Side-chain replacements in a minibinder against a CopG family regulator

The target is a CopG family transcriptional regulator from Streptomycetaceae.

Target sequence: MNNRKAFAMEQLPPHPDSERYSVTLCPPAVTIVSELTAATGVSKSDVINRAVLLLGFIERERAKGNDLMIRDTEGALERIHII

Starting binder: SVMTDKQIESLRKSLIALGKEMKKQGVSADKAIAVVIILAFALFQKMGARITVEEREFKKKKVRAIVLESENPAFARMAKSLVREIRKN

Here is the predicted structure of the unmutated complex.
């Protein structure tokens, strides 16, 4: 039963509404993208897509009044004042 | 996989440089910090980091928080450093 769900998730087709952009990254952004691809094994495009999706999610939640916090390994929360 | 202290320090320096470059281009410090923390989180995400929205009790009120967490303590230390360094004038 669960095997069919796992296969469907791994076999999603490319999104037909994808767009291609040509961008120039500043030097530190070039370095960071390279570091993230090396560390995670994903493509440069995937790094950028993940960053945009995460930013969009966080900004939508902040618009609702939700605070961004970091939990350390001891369970303590620290609020990050971004705005 | 295991990250070395040198790799973590290199990423921290690169993220600080990115945040400062964004500020030079007119992006607010707060927006620059959000971007670089998101990029740092993407690295730690492969190593068990999580993002959740949680209801928490704060001063006896229920609040919602976007919680970033990682079992690697370097993430929290890096995030704090990024905030401090990018807010400097």
């Amino acid at each position: 039963m669960n095997n069919r769900k796992a296969f469907a998730m791994e076999q999603l087709p490319p999104h037909p509404d994808s767009e291609r952009y040509s961008v120039t990254l500043c030097p530190p952004a070039v370095t960071i993208v390279s570091e993230l691809t090396a560390a995670t094994g994903v493509s440069k495009s995937d790094v950028i897509n993940r960053a945009v999706l995460l930013l969009g999610f966080i900004e939508r939640e902040r618009a609702k009044g939700n605070d961004l916090m970091i939990r350390d390994t001891e369970g303590a929360l620290e609020r990050i004042h971004i705005i | 996989s295991v990250m070395t202290d040198k790799q973590i320090e290199s990423l921290r320096k690169s993220l600080i440089a990115l945040g400062k470059e964004m500020k030079k281009q007119g992006v607010s410090a707060d927006k620059a910090i959000a971007v670089v923390i998101i990029l740092a989180f993407a690295l730690f995400q492969k190593m068990g980091a999580r993002i959740t929205v949680e209801e928490r009790e704060f001063k006896k009120k229920k609040v919602r928080a976007i919680v970033l967490e990682s079992e690697n303590p370097a993430f929290a230390r890096m995030a704090k450093s990024l905030v401090r360094e990018i807010r400097k004038n």

All structures and binding changes here are computed predictions, not laboratory measurements.

Would Arg56Val tighten or loosen the binder's grip, given that Arg56, on its first strand, touches target Leu77 and lies near target Arg71? Tighten it greatly, by prediction, and this design becomes the incumbent, the best so far and the base for further replacements. Valine keeps the Leu77 contact. The likely benefit is relief of repulsion between the arginines, and valine also suits a strand.

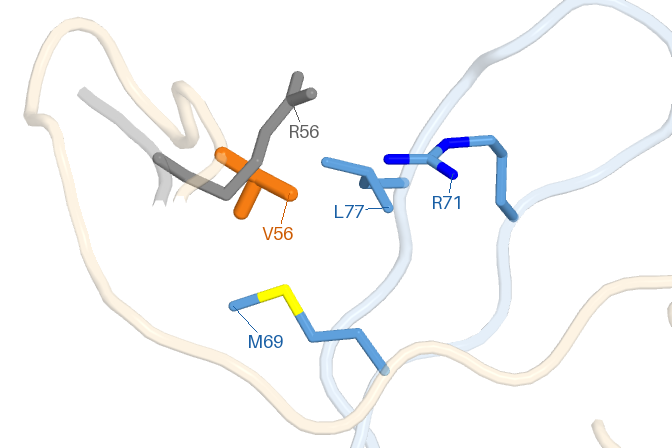
Arg56Val, with the old side chain gray, the new one orange, and target Met69, Arg71 and Leu77 blue. Each close-up shows one of several predicted models, with close polar atoms joined by dashes; the description keeps to bonds found in a majority of the models.

Binder Ile37, on the second helix, touches target Ile80, while Lys80, on the binder's third helix, forms a salt bridge with target Glu78. Is Ile37Met+Lys80Arg a gain, a loss or a wash? A predicted wash, so the incumbent stays. Arg80 pairs with target Asp72 as well as Glu78, but Met37 only grazes Ile80, so the effects may cancel.

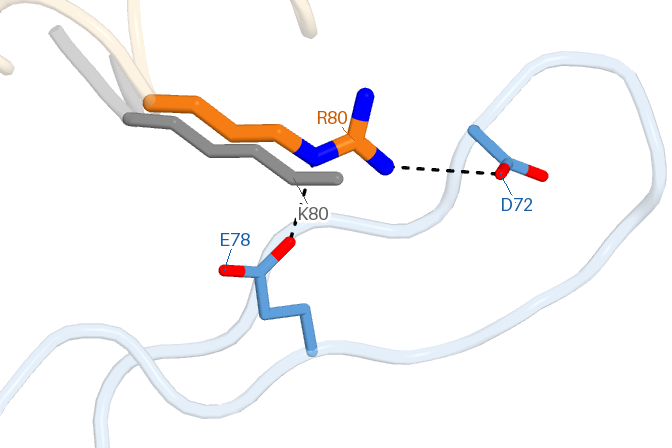
Lys80Arg beside target Asp72 and Glu78.

Does binding rise after Ala42Ile+Leu43Gly on the second helix, where Ala42 hardly reaches target Thr40 and Arg50, and Leu43 rests on target Leu36? Yes, predicted binding rises, and both replacements carry forward. Ile42 meets target Leu36, Arg50 and Ala51, while Gly43 makes little contact. The helix may sit better with its bulk redistributed, but this comparison cannot credit either replacement alone.

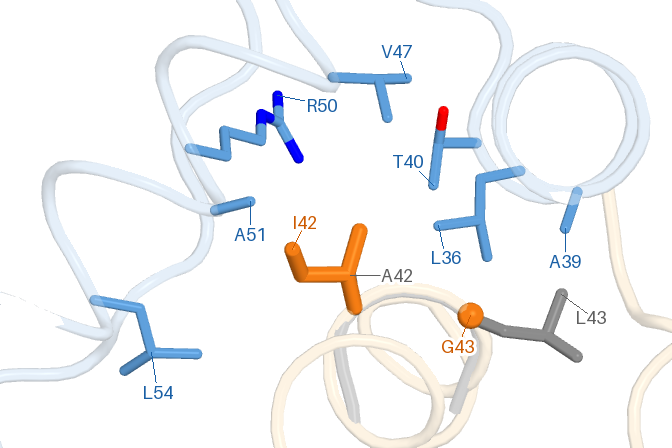
Ala42Ile+Leu43Gly among target residues including Leu36, Thr40, Arg50 and Ala51.

Ile38, on the binder's second helix, lies against target Leu54, Leu55 and Ile58, and Ile51, on its first strand, against target Phe7, Leu54 and Phe57. Would Ile38Thr+Ile51Ala tighten or loosen the modelled grip? Neither, likely, and the incumbent stands. Thr38 touches target Ala51, Leu54 and Leu55. The binder's new Ala51 loses the side-chain contacts but forms a backbone hydrogen bond with Phe7, which may compensate.

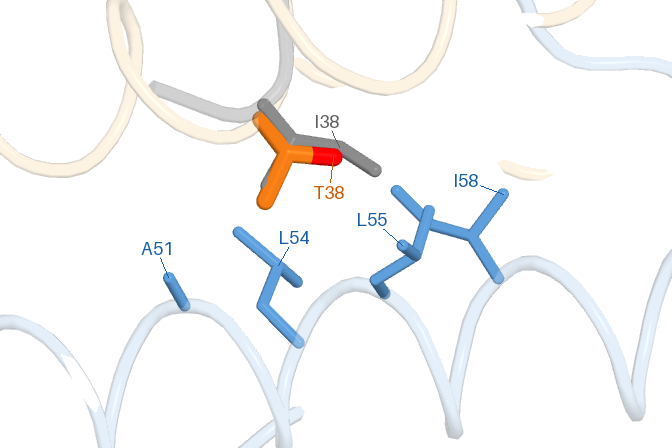
Ile38Thr with target Ala51, Leu54, Leu55 and Ile58.

Binder Ser10, on the first helix, hydrogen-bonds to target Glu35. Is Ser10His a gain, a loss or a wash? A wash in the prediction, so serine stays. Histidine scarcely reaches Glu35, which suggests that the hydrogen bond contributes little.

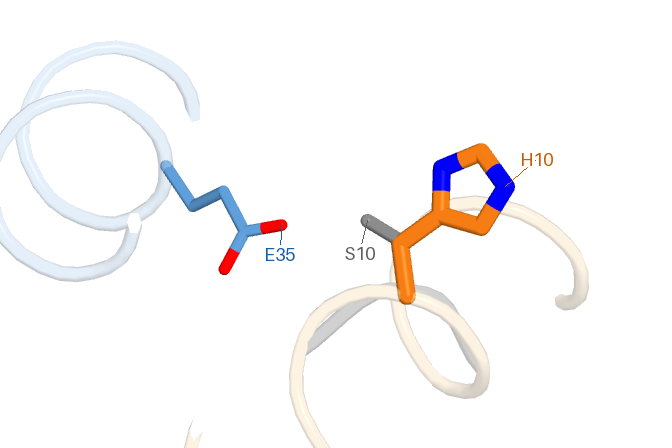
Ser10His beside target Glu35.

Does binding rise after Phe58Asp, which removes a first-strand ring touching target Met69, Leu77 and Arg79? No, predicted binding stays flat, and the incumbent remains. Aspartate keeps the Met69 contact and forms a salt bridge with Arg79, perhaps a fair exchange for the lost nonpolar surface.

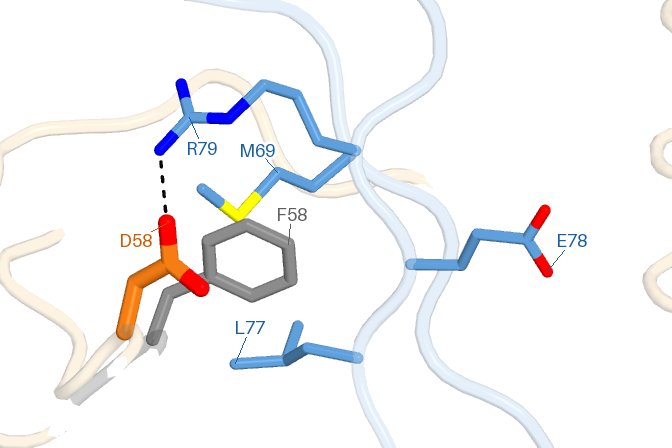
Phe58Asp with target Met69, Leu77, Glu78 and Arg79.

Binder Leu11, on the first helix, touches target Leu36, as does binder Ile42, which also reaches target Arg50 and Ala51. Would Leu11Tyr+Ile42Val tighten or loosen the grip? Loosen it, the prediction says, so both are dropped. Tyr11 adds contact with target Glu35, Val42 keeps only Leu36, and binder Leu39 loses touch with Leu36. The bulky tyrosine may disturb this patch, though its effect is not isolated.

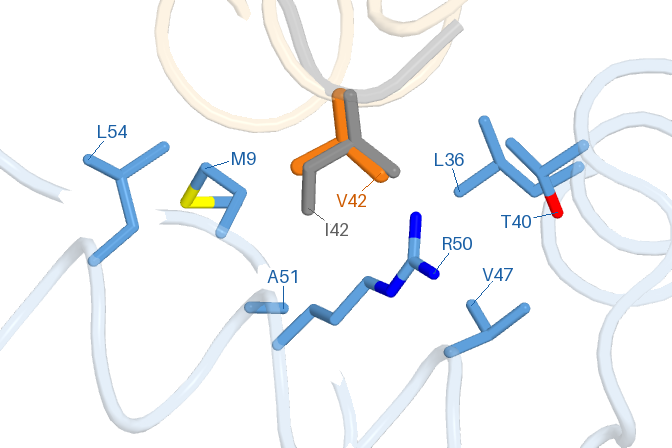
Ile42Val near target Leu36, Arg50, Ala51 and their neighbours.

Binder Ile66, on the second strand, contacts target Ile58, Glu61, Asn66, Asp67 and Leu68. Is Ile66Leu a gain, a loss or a wash? A computed wash, leaving the incumbent in place. Leucine keeps the backbone hydrogen bonds to target Asp67 and Met69, and its side chain trades Asn66 and Asp67 for target Phe57. A similar nonpolar residue seems to serve equally well.

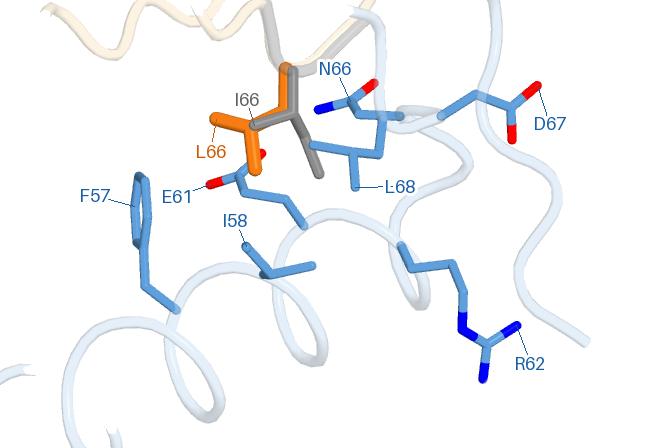
Ile66Leu among target residues including Phe57, Ile58, Glu61 and Leu68.

Ala34, on the binder's second helix, touches target Ile82, and Ala79, on its third, touches target Ile70. Does binding rise after Ala34Leu+Ala79Val? Yes, it is predicted to rise, and this design becomes the incumbent. Leu34 reaches target Leu55 and Glu59, while Val79 stays on Ile70. Binder Asp30 gains a hydrogen bond to the backbone of target Ile83, and binder Lys31 pairs with Glu59, though it also nears the positive target Arg62. Larger nonpolar side chains probably fill spare room, with the share of each unknown.

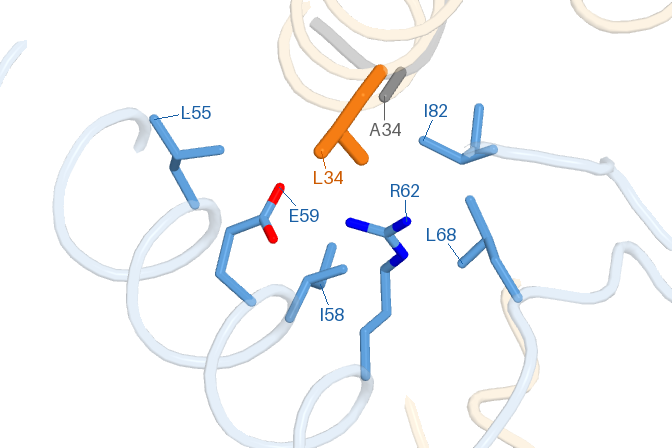
Ala34Leu near target Leu55, Glu59, Ile82 and their neighbours.

Binder Ile38 now contacts target Ala51, Leu54, Leu55 and Ile58, and binder Thr52, on the first strand, touches target Ala6. Would Ile38Val+Thr52Ser tighten or loosen the predicted grip? Probably neither, so the incumbent holds. Val38 gives up only Ile58, and Ser52 has no lasting contact. The lost contacts appear dispensable.

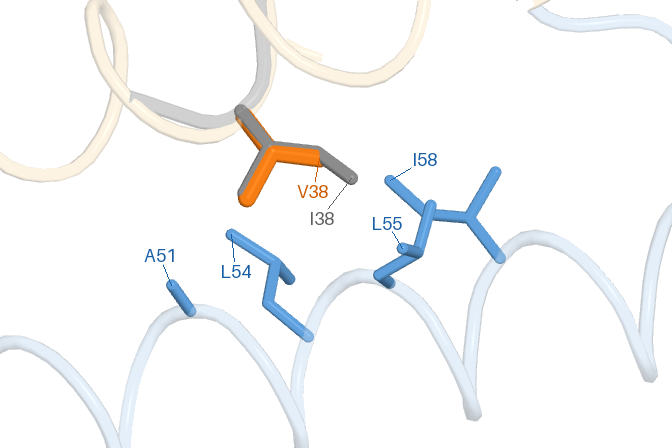
Ile38Val with target Ala51, Leu54, Leu55 and Ile58.

Lys46, in a binder loop, touches target Thr40, while the binder's second-strand Leu68 meets target Leu68 and Ile70. Is Lys46Ile+Leu68Phe a gain, a loss or a wash? A modelled wash, and neither is kept. Ile46 still touches Thr40. Phe68 loses Ile70 but retains the backbone hydrogen bonds to target Met69 and Arg71, which may matter more than the exact nonpolar side chain.

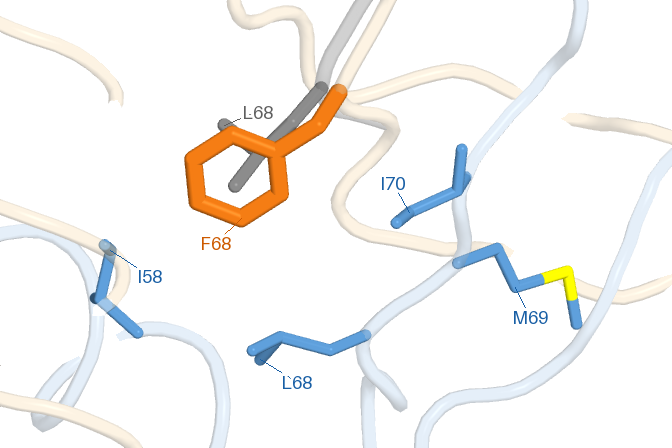
Leu68Phe with target Ile58, Leu68, Met69 and Ile70.

Does binding rise after Ser10Gln+Ile66Lys, where Ser10 bonds to target Glu35 and Ile66 lies among target Ile58, Glu61, Arg62, Asn66 and Leu68? No, predicted binding falls, and the incumbent stays. Gln10 keeps its hydrogen bond. Lys66 keeps the strand pairing and bonds to the Asn66 backbone, but binder Leu34 and Ile42 lose contacts. A charge beside nonpolar Ile58 and Leu68 is the likelier cause, although lysine is not tested alone.

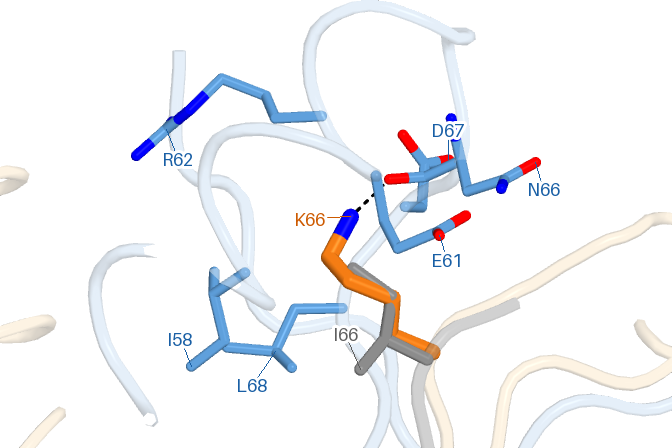
Ile66Lys among target residues including Ile58, Glu61, Asn66 and Leu68.

Binder Thr52 touches target Ala6, and binder Arg64, on the second strand, touches target Asn66. Would Thr52Ile+Arg64Asn tighten or loosen the grip? Neither is expected, so the incumbent continues. Ile52 shifts to target Arg4, and Asn64 makes a backbone hydrogen bond with target Asp67. These look like exchanges of minor contacts.

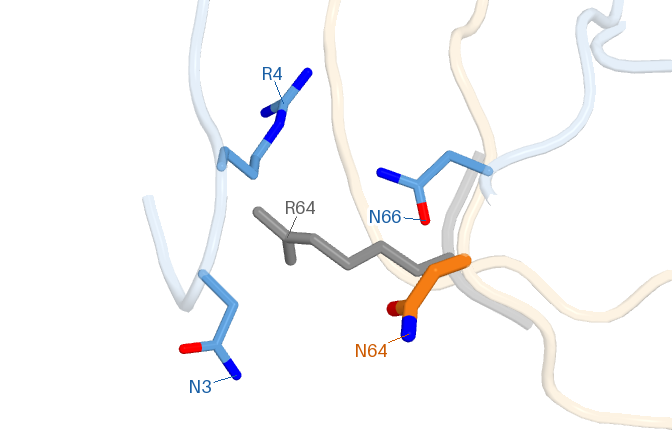
Arg64Asn with target Asn3, Arg4 and Asn66.

Val53, on the binder's first strand, touches target Phe57 and Glu61 and shares a backbone hydrogen bond with target Lys5, while Ala65, on its second, touches target Met69. Is Val53Leu+Ala65Ser a gain, a loss or a wash? A predicted wash, and both are set aside. The side-chain contacts persist. Leu53 loses the Lys5 bond while the Ser65 backbone gains one to target Asn66, possibly evening things out.

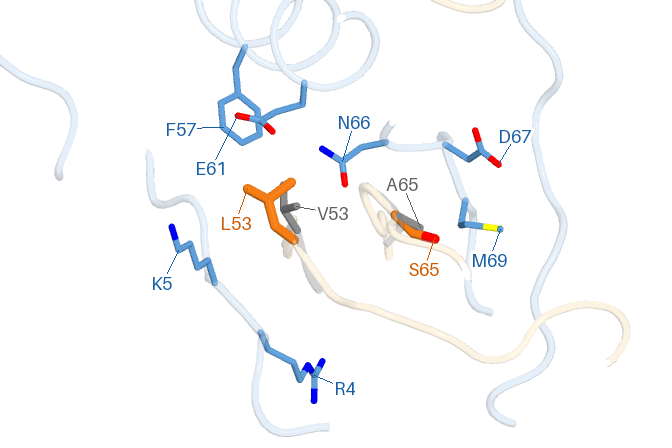
Val53Leu+Ala65Ser among target residues including Lys5, Phe57, Glu61, Asn66 and Met69.

Does binding rise after Ile42Ala, which trims a side chain now touching target Leu36, Arg50, Ala51 and Leu54? No, computed binding stays flat, and the incumbent keeps isoleucine. Alanine merely brushes target Leu36 and Thr40, so the contacts do not explain the result. The earlier gain from Ala42Ile+Leu43Gly may owe more to removing Leu43.

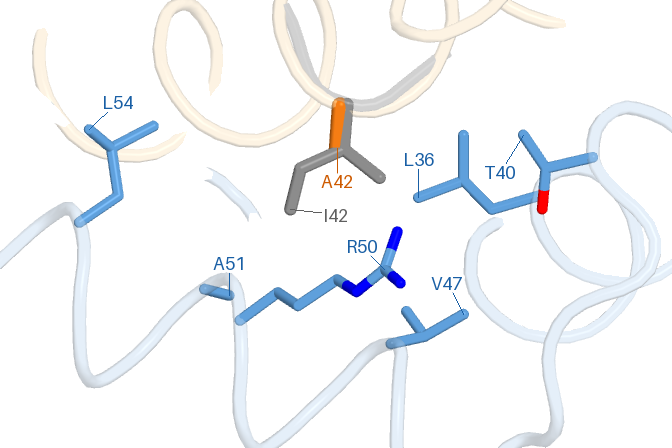
Ile42Ala among target residues including Leu36, Thr40, Arg50 and Leu54.

Binder Ile51 sits against target Phe7, Leu54, Phe57 and Ile58, and its neighbour Thr52 against target Ala6. Would Ile51Leu+Thr52Trp tighten or loosen the modelled grip? Neither, likely, so nothing carries forward. Leu51 loses only Leu54, and Trp52 adds target Arg4. Extra bulk along the target's N-terminal loop seems to offer little.

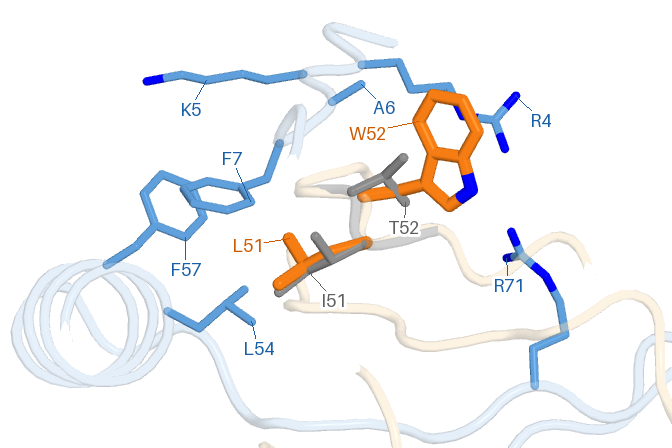
Ile51Leu+Thr52Trp among target residues including Arg4, Ala6, Phe7 and Phe57.

On the binder's second strand, Arg64 touches target Asn66 and Glu69 forms a salt bridge with target Arg71. Is Arg64Leu+Glu69Gln a gain, a loss or a wash? A wash by prediction, with the incumbent unchanged. Leu64 still meets Asn66, and Gln69 hydrogen-bonds to Arg71, apparently an adequate substitute for the charge pair.

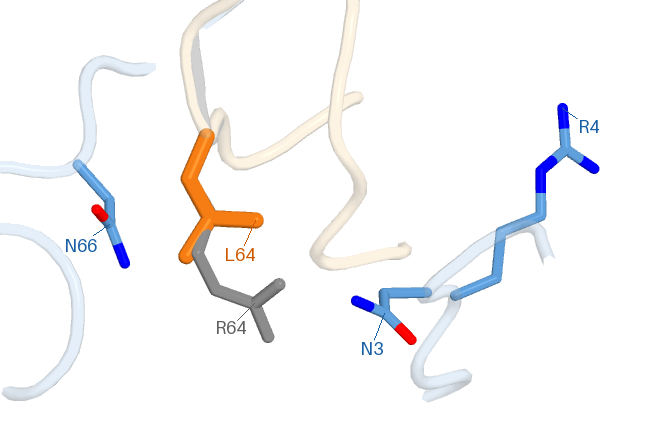
Arg64Leu with target Asn3, Arg4 and Asn66.

On the same strand, binder Val67 touches target Arg71, while binder Leu68 touches target Leu68 and Ile70 and pairs through its backbone with target Met69 and Arg71. Does binding rise after Val67Arg+Leu68His? No, predicted binding falls sharply, and the design is dropped. Arg67 reaches target Leu77 but sits near target Arg4 and Arg71, and His68 loses the backbone bond to Arg71. Charge repulsion and weakened strand pairing may both contribute.

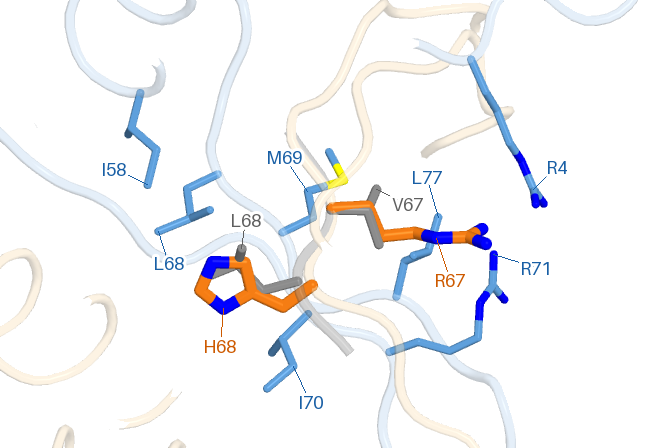
Val67Arg+Leu68His among target residues including Arg4, Leu68, Ile70 and Arg71.

The best design overall carries Ala34Leu+Ala42Ile+Leu43Gly+Arg56Val+Ala79Val. It is predicted to bind far better than the start, with a confidently modelled interface.

Final binder: SVMTDKQIESLRKSLIALGKEMKKQGVSADKAILVVIILAFIGFQKMGARITVEEVEFKKKKVRAIVLESENPAFARMVKSLVREIRKN

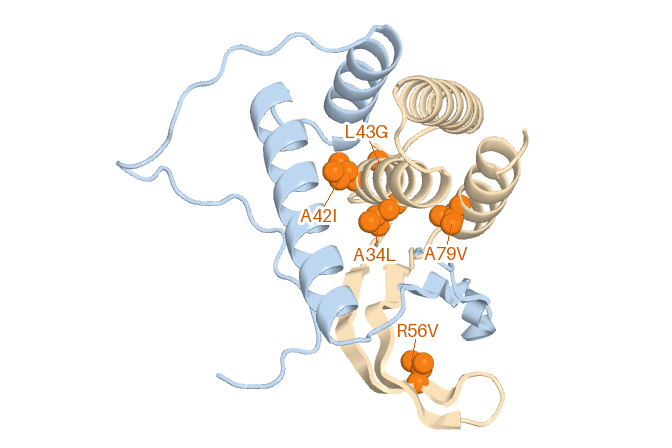
The final complex, with the target pale blue, the binder pale orange and side chains that differ from the start as orange spheres.

What does this target want from a binder? The predictions favor a strand whose positions 66 and 68 pair with the backbone of target Asp67, Met69 and Arg71 and carry nonpolar side chains. They also favor nonpolar helix faces against target Leu54, Leu55, Ile58 and Ile70, with binder Leu34 and Val79 jointly preferred to alanines. The clearest single preference is for valine over arginine at binder position 56, near target Arg71. Ile42 and Gly43 help as a pair, although alanine serves about as well at 42, and binder positions 38, 51, 52, 58 and 64 tolerate the alternatives tried.

Above all, the predictions argue against positive charge near target Arg71, as at binder position 56 and probably 67. Less certainly, because each comes paired with another replacement, they disfavor lysine at 66, histidine at 68 and tyrosine at 11.